User: A loop tyrosine, flanked by an alanine and an aspartate, stands out in this site on a DUF2911 domain-containing protein from Cytophagales.

The target sequence: MKKPNFTHCSFLLALALLISTATFAQEEKPKSPPATATGEINGATITIDYHAPSARGRVIWGDLVPFGEVWRAGANDATTFETDKDIQIEGETLPAGKYSFFIIPGETESVFIFNSVAKQWGAYDYEESKDVLRVTIPSQQTSTMEEQLVYEVVDDGFEVRWEYGKGKAHIE

The starting minibinder, 82 residues long: QLPKELRQSDEEFEQMQQEVREAFAQSSAESQEAARKYIERSNRKLEEILRKGGDSGRAKRKYERLLRKSYQKLYTNLLTEL

Structure prediction before any mutation:
């Protein structure tokens, strides 16, 4: 006797929730360590706070982090981007403030997103209506594998690298 | 380009579901709570699809798309922490 729809419906999501209540007991520190990238561009202090995941032999772009979907651009808490002055990012104004930072990765272009809800866990509660700025940048490949996700504030902008992928936005 | 949930085989989806369960069990309490809240919201949406559309083919396709999208979000969020 065959029961249609039994094996992949709401039971599987409900089972995940039930398992979570049974396993909630002790906690170790998150495996993706916190990190900060900071620098000064044209008198503006830029601070990027993030948690840095490692690839650990996994395929990242297009697999762990699918193309075309909003990603918290880090681990644990959403990455935050803070500037103490108004700045131009790819020719568009970002007002002084603290933002959550997300990426929509793509094979040739990626979208950098600055969102007004600075504090949120992961990308679960992301709302596009709260975006302050979106800029599109080229998706670059690197010859050197970046095992752990890294942000860097450089003379003319900031960049993020992980695995073989790099994205850079220009700031003035 | 086609959404990931439309290109994923049933076997790949079953593997993803297993990896999500394993990652959830290894996650911090804070990560588990955030994921649990998301799962509860997703389950309510899934249940509403069935309640409104019953056994119709359209309701089943909508249910499966949302289910796969929900698991993809859990997968990316939970597994990048590990």
């Amino acid at each position: 006797m065959k029961k249609p729809n039994f094996t992949h419906c709401s039971f599987l999501l409900a089972l995940a929730l039930l398992i979570s209540t049974a396993t909630f007991a002790q906690e170790e520190k998150p495996k993706s360590p916190p990190a900060t990238a900071t620098g000064e561009i044209n008198g503006a202090t830029i601070t990027i706070d993030y948690h840095a995941p490692s690839a650990r032999g996994r395929v990242i772009w297009g697999d762990l982090v699918p193309f075309g979907e909003v990603w918290r651009a880090g681990a644990n808490d959403a990455t935050t981007f803070e500037t103490d002055k108004d700045i131009q990012i790819e020719g568009e104004t970002l007002p002084a403030g603290k933002y959550s930072f997300f990426i929509i990765p793509g094979e040739t272009e990626s979208v950098f997103i600055f969102n007004s809800v600075a504090k949120q866990w992961g990308a679960y509660d992301y709302e596009e209506s709260k975006d302050v700025l979106r800029v599109t940048i080229p998706s670059q490949q690197t010859s050197t594998m970046e095992e752990q996700l890294v942000y860097e504030v450089v003379d003319d902008g900031f960049e993020v690298r992980w695995e073989y992928g790099k994205g850079k936005a220009h700031i003035e | 380009q086609l959404p990931k949930e439309l290109r994923q085989s049933d076997e790949e989806f079953e593997q993803m579901q297993q990896e999500v369960r394993e990652a959830f069990a290894q996650s911090s309490a804070e990560s588990q709570e955030a994921a649990r809240k998301y799962i509860e919201r997703s389950n309510r949406k899934l249940e509403e699809i069935l309640r409104k559309g019953g056994d119709s083919g359209r309701a089943k396709r909508k249910y499966e798309r949302l289910l796969r999208k929900s698991y993809q979000k859990l997968y990316t969020n939970l597994l990048t922490e590990l």

How do they meet?

Advisor: That tyrosine is the target's Y124, against which the binder's second and third helices pack. The binder's tail reaches target R56, R58 and R72. All structures and binding changes here are model predictions, not observations.

User: Taking the start as the baseline, what does the binder mutation N43→E do?

Advisor: Predicted binding is about unchanged, so the baseline stays. Neither side chain at this helix 2 position makes steady target contact.

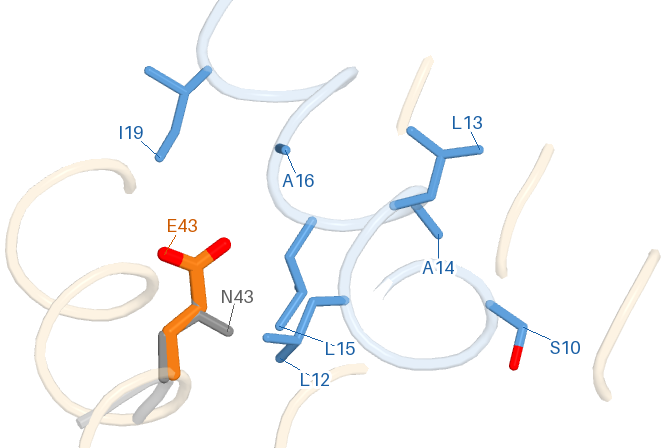
N43→E near target L12, L15 and I19, with the old side chain gray, the new one orange and target residues blue. Throughout, dashed lines are the polar contacts of just the one model drawn; the text follows the consensus of the predictions, so the two can differ.

User: And F24→Y/A29→H?

Advisor: Computed binding holds level, and neither is kept. In helix 1, Y24 gains packing against target L18 and A22, without evident benefit. Position 29 stays out of contact.

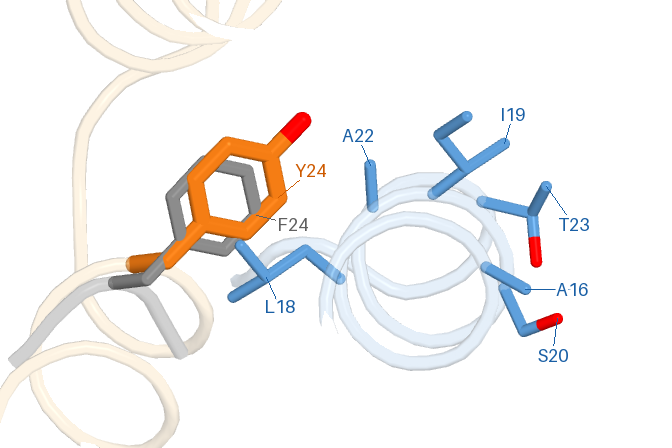
F24→Y with target L18, I19 and A22.

User: What about T76→Y/E81→M?

Advisor: Predicted affinity falls sharply, and the pair is dropped. No reliable pose emerges. In helix 3, T76 had hydrogen-bonded to the backbone of target L64, while E81 formed a salt bridge with target R72. Tyrosine may be too bulky and methionine lacks the charge, but either could be responsible.

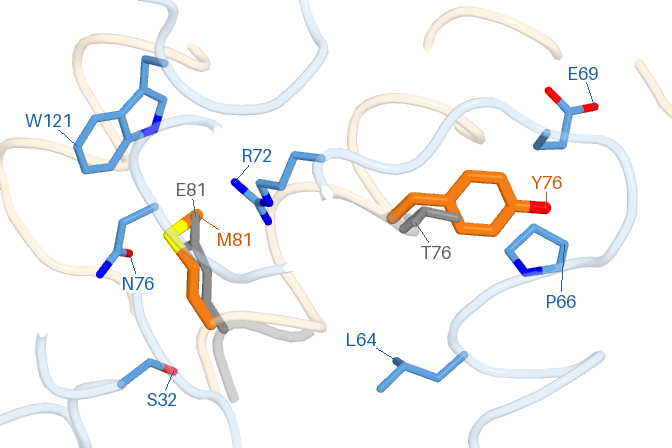
T76→Y and E81→M with target L64, P66, R72 and W121.

User: How does F24→A/Q72→L/L78→Q fare?

Advisor: It is a poorer predicted binder and is discarded. Binder A24 only grazes target T21, Q78 grazes target Y124, and L72 packs against target P66 and E69. Binder T76 loses its backbone bond to the target, though the cause of the decline is unclear.

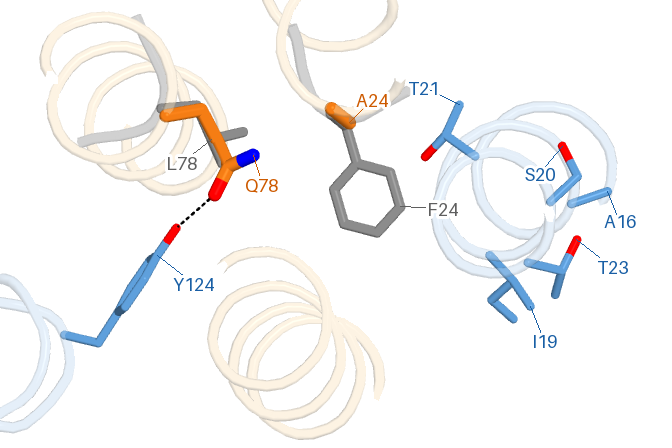
F24→A and L78→Q with target T21 and Y124.

User: And E81→D alone?

Advisor: Predicted affinity hardly moves, so the baseline stands. The shorter acid loses hydrogen bonds to target W121 and S32, gains one to the backbone of target N76, and keeps the salt bridge. Either acid apparently serves.

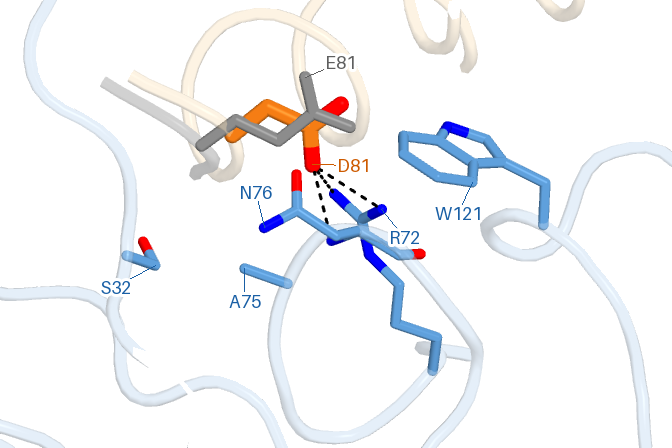
E81→D with target R72, N76 and W121.

User: What happens with A35→G/Q72→L?

Advisor: The mutant is predicted to bind about as well and is not adopted. Glycine, like alanine, just brushes target Y124. Binder T76 again loses its hydrogen bond, so that loss can be tolerated, perhaps because binder K73 and Y75 gain bonds to target A123 and D63.

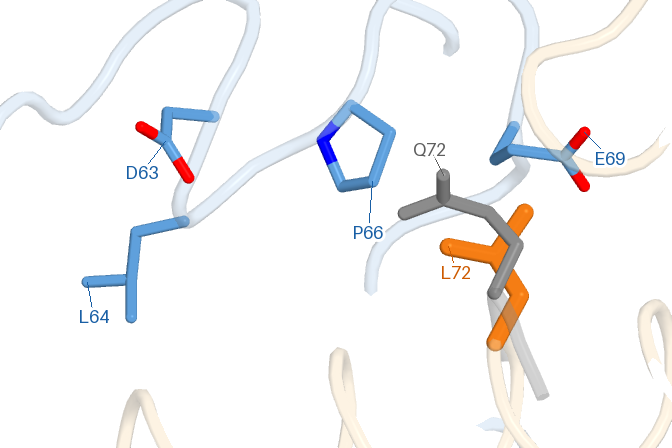
Q72→L with target L64, P66 and E69.

User: What about N77→Q?

Advisor: It is predicted to improve binding and becomes the baseline. Asparagine in helix 3 hydrogen-bonded to target R72 and A123. Glutamine instead packs across target R72, G122, A123 and Y124, so its extra methylene may fill this spot better. Binder L50 and K60 also pick up target F6.

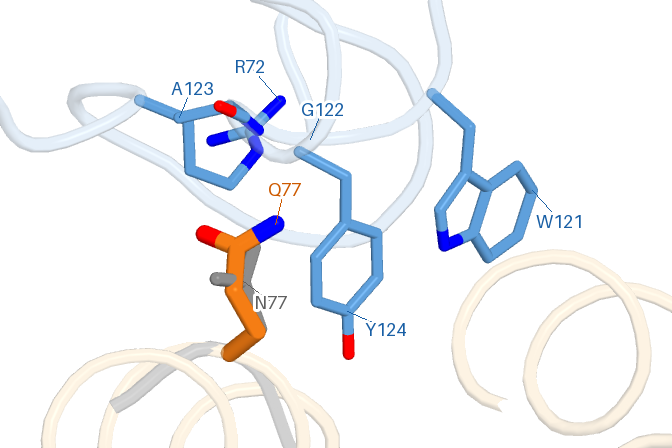
N77→Q with target R72, G122, A123 and Y124.

User: And R41→E/E64→N/Y75→E?

Advisor: Computed binding goes down steeply, so the baseline holds. Binder R41 loses its salt bridge with target D125 and its bond to the backbone of Y124, and position 75 leaves target L64. Binder position 64 makes no steady contact either way. The new acids probably suit their acidic surroundings poorly.

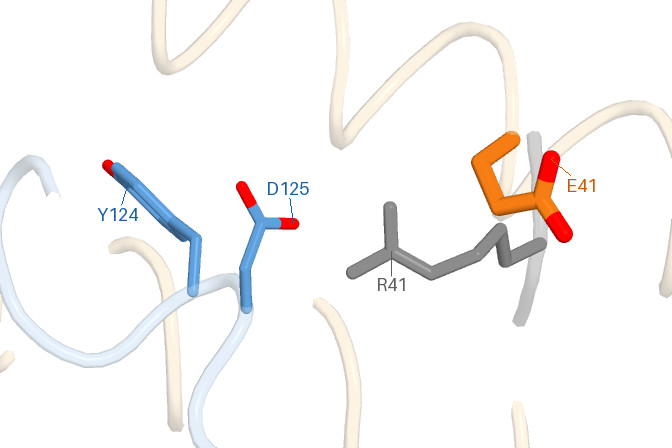
R41→E with target Y124 and D125.

User: How about Q32→D/L46→Y?

Advisor: This pair is predicted to bind far worse and is set aside. Position 32 in helix 2 loses target T21, binder Q77 loses target A123, and L50 loses target F6. Neither residue at 46 makes steady contact. These changes do not fully explain so large a fall.

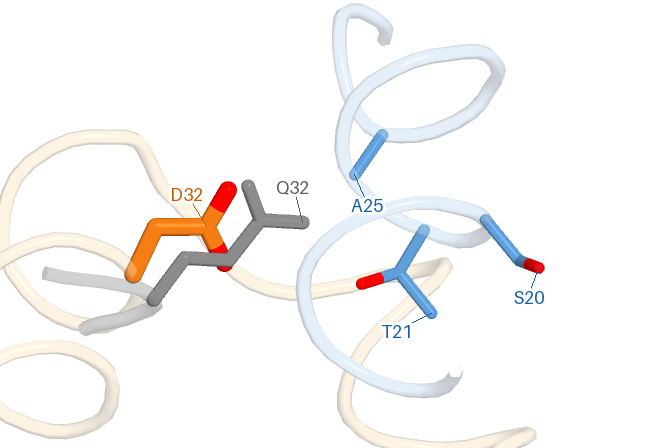
Q32→D with target S20, T21 and A25.

User: What does E5→Y/E81→D do?

Advisor: Predicted affinity rises, and both enter the baseline. The pose shifts: binder Y5, in the opening loop, grazes target E69, K4 pairs with target D63, and D81 bridges to target R72, which E81 had stopped doing. Removing an acid near target E69 may help. E81→D was neutral earlier, but on another baseline, so the credit remains unsettled.

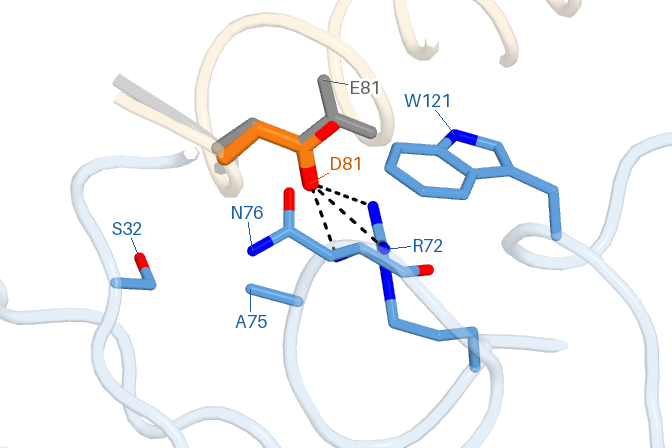
E81→D with target S32, R72 and N76.

User: And P3→E/A35→D?

Advisor: They are predicted to impair binding severely, and neither stays. Binder D35 hydrogen-bonds to target Y124, but the pose moves, position 3 no longer brushes target E69, and binder K4 loses its salt bridge. Added negative charge near target acids may outweigh the new bond.

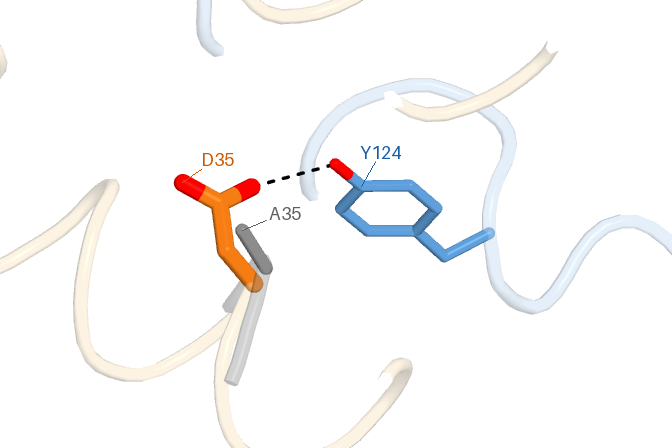
A35→D with target Y124.

User: What about F24→Y/Y71→M?

Advisor: This is a better predicted binder and the new baseline. Position 24 moves from target L18 to I19, while position 71 in helix 3 gives up a faint contact with target A14. In the shifted pose, binder T80 packs against target L64 and hydrogen-bonds to target R72. The earlier mutant with Y24 was neutral, so tyrosine cannot simply take the credit.

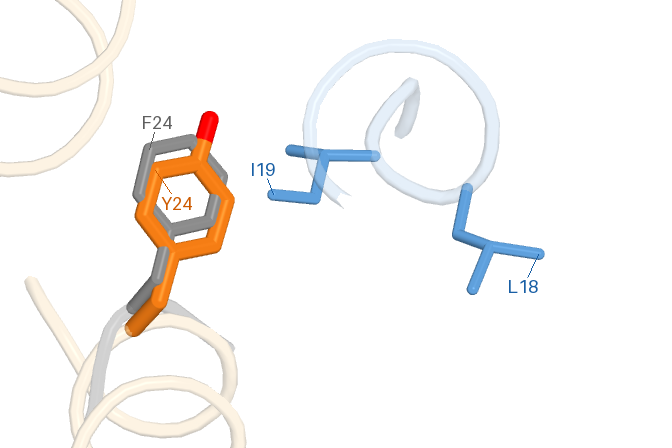
F24→Y with target L18 and I19.

User: How does L50→R/Y75→R/L82→F fare?

Advisor: Computed binding goes up, and all three are carried forward. The pose shifts, and binder R50 in helix 2 reaches target H8. R75 still packs against target L64 but adds a salt bridge and a hydrogen bond with target D63. Terminal F82 keeps its backbone bond to target R56 and now lies against it and K29. Charge pairing and broader packing may both contribute.

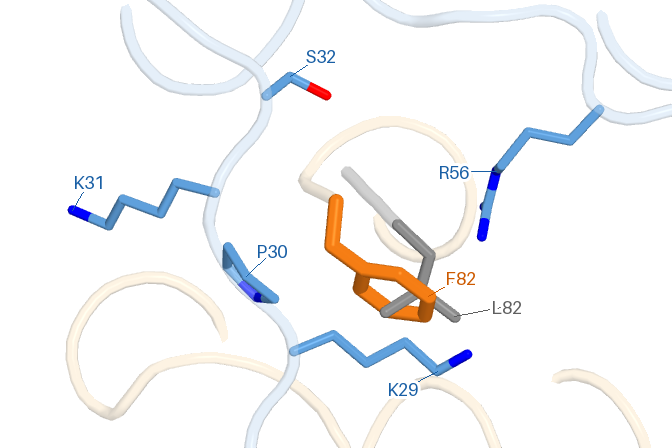
L82→F with target K29 and R56.

User: And Q26→P/E64→Q?

Advisor: Predicted affinity drops drastically, leaving the baseline in place. The mutant has no dependable pose. Binder Q26 had shared a backbone hydrogen bond with target K29, whereas E64 had no steady contact. Proline lacks a backbone NH and may distort helix 1, making it the likelier cause.

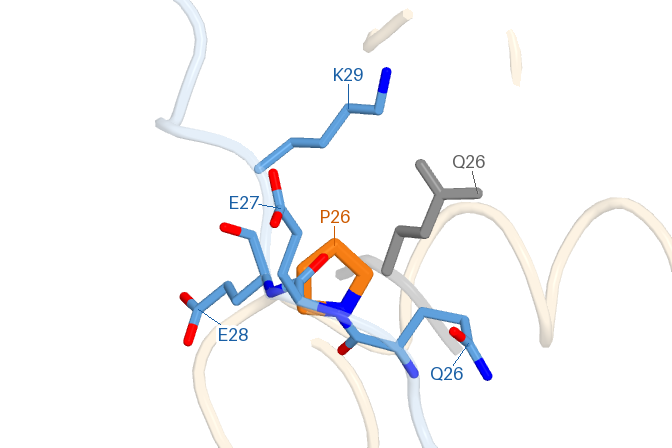
Q26→P laid onto the baseline's pose, with target E27, E28 and K29.

User: What about S28→A/Y63→F?

Advisor: Computed binding stays much the same, and neither is retained. Alanine in the binder's loop packs against target K31 as serine did. Position 63 in helix 3 loses only glancing contacts with target H8, C9 and F11. Both hydroxyls seem dispensable.

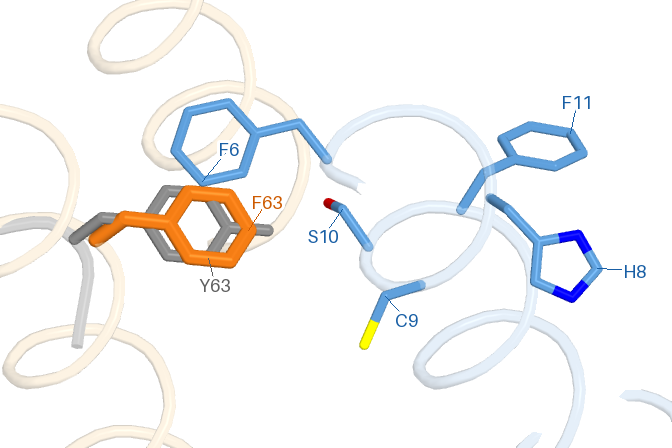
Y63→F with target H8, C9 and F11.

User: And A35→F/R36→I/R41→S?

Advisor: The mutant is predicted to bind worse and is dropped. Binder F35 reaches target L15, but position 36 loses target I19, and serine at 41 holds neither target Y124 nor D125. Both mutants lacking R41 decline, which suggests it matters, though neither isolates it.

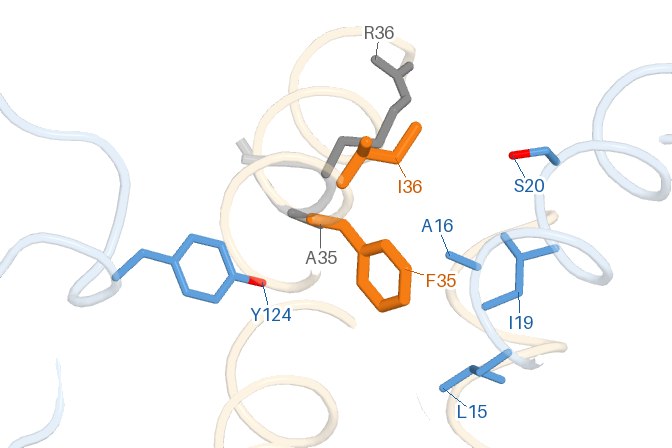
A35→F and R36→I with target L15, I19 and Y124.

User: What does I39→L/K60→R do?

Advisor: It makes little difference to predicted affinity, so the baseline remains. Position 39 in helix 2 loses target L15, and position 60 has no steady contact before or after. Binder R50 gains target F6 while T76 loses target V65.

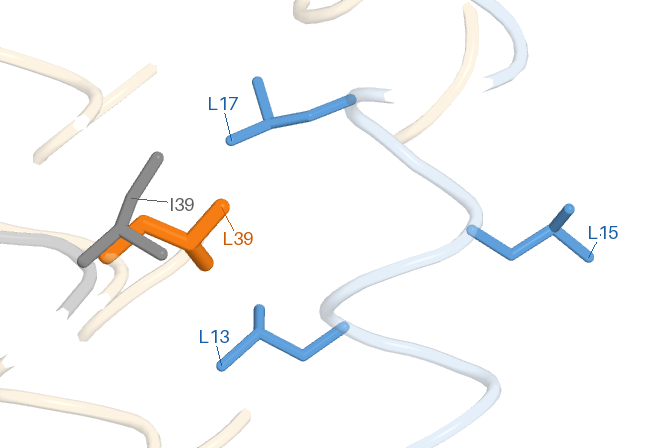
I39→L with target L13, L15 and L17.

User: And V20→A/Q72→R/D81→S?

Advisor: It is a far poorer predicted binder and is not kept. Binder R72 pairs with target E69 but forfeits glutamine's bonds to the backbone of target D63 and L64. Binder K4 and Y5 lose contacts too, and position 20 stops grazing target L18. Serine at 81 loses the salt bridge with target R72, plausibly a major cost.

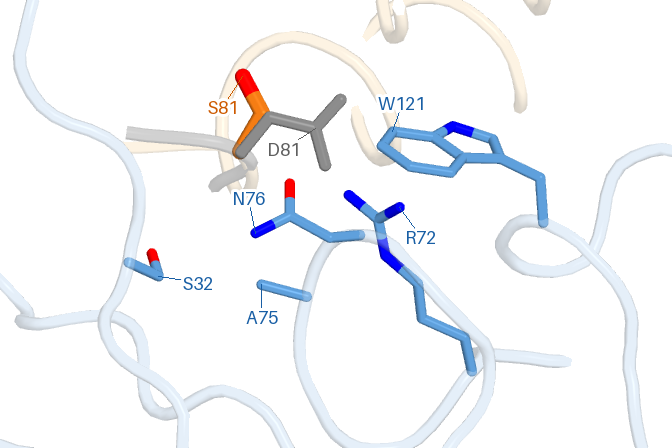
D81→S with target S32, R72 and N76.

User: Which design comes out best?

Advisor: The one carrying E5→Y/F24→Y/L50→R/Y71→M/Y75→R/N77→Q/E81→D/L82→F. It is predicted to bind far better than the start, with a confidently modelled interface.

Its sequence: QLPKYLRQSDEEFEQMQQEVREAYAQSSAESQEAARKYIERSNRKLEEIRRKGGDSGRAKRKYERLLRKSMQKLRTQLLTDF

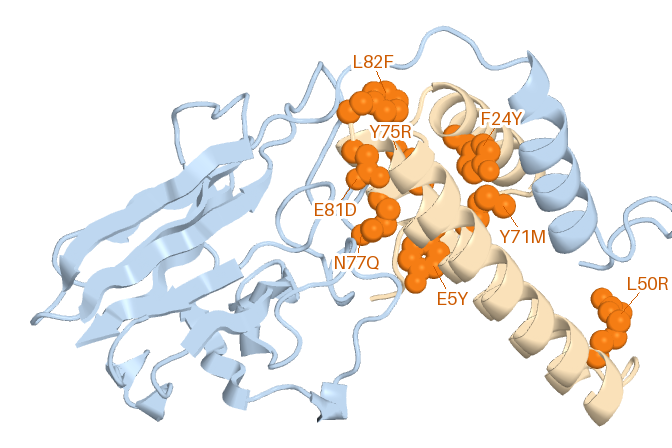
The final complex, with the target pale blue, the binder pale orange and side chains that differ from the start as orange spheres.

User: What does this target want from a binder?

Advisor: The predictions favor close packing around target Y124 by binder A34, Y38, K73, L74 and Q77. Glutamine at 77 is the one gain traced to a single mutation. They also favor complementary charges: binder R41 facing target D125, K4 and R75 facing target D63, and an acid at 81 facing target R72.

Binder Q72 and T76 supply polar groups for the target backbone around L64, though leucine at 72 can be tolerated. Aromatic side chains at 5, 24 and 82 pack against target P66, L18 and K29, respectively.

The changes to avoid, all inferred from combined mutations, are new acids at 3, 32, 35, 41 or 75, bulk at 76, proline at 26, and loss of the charge at 41 or 81.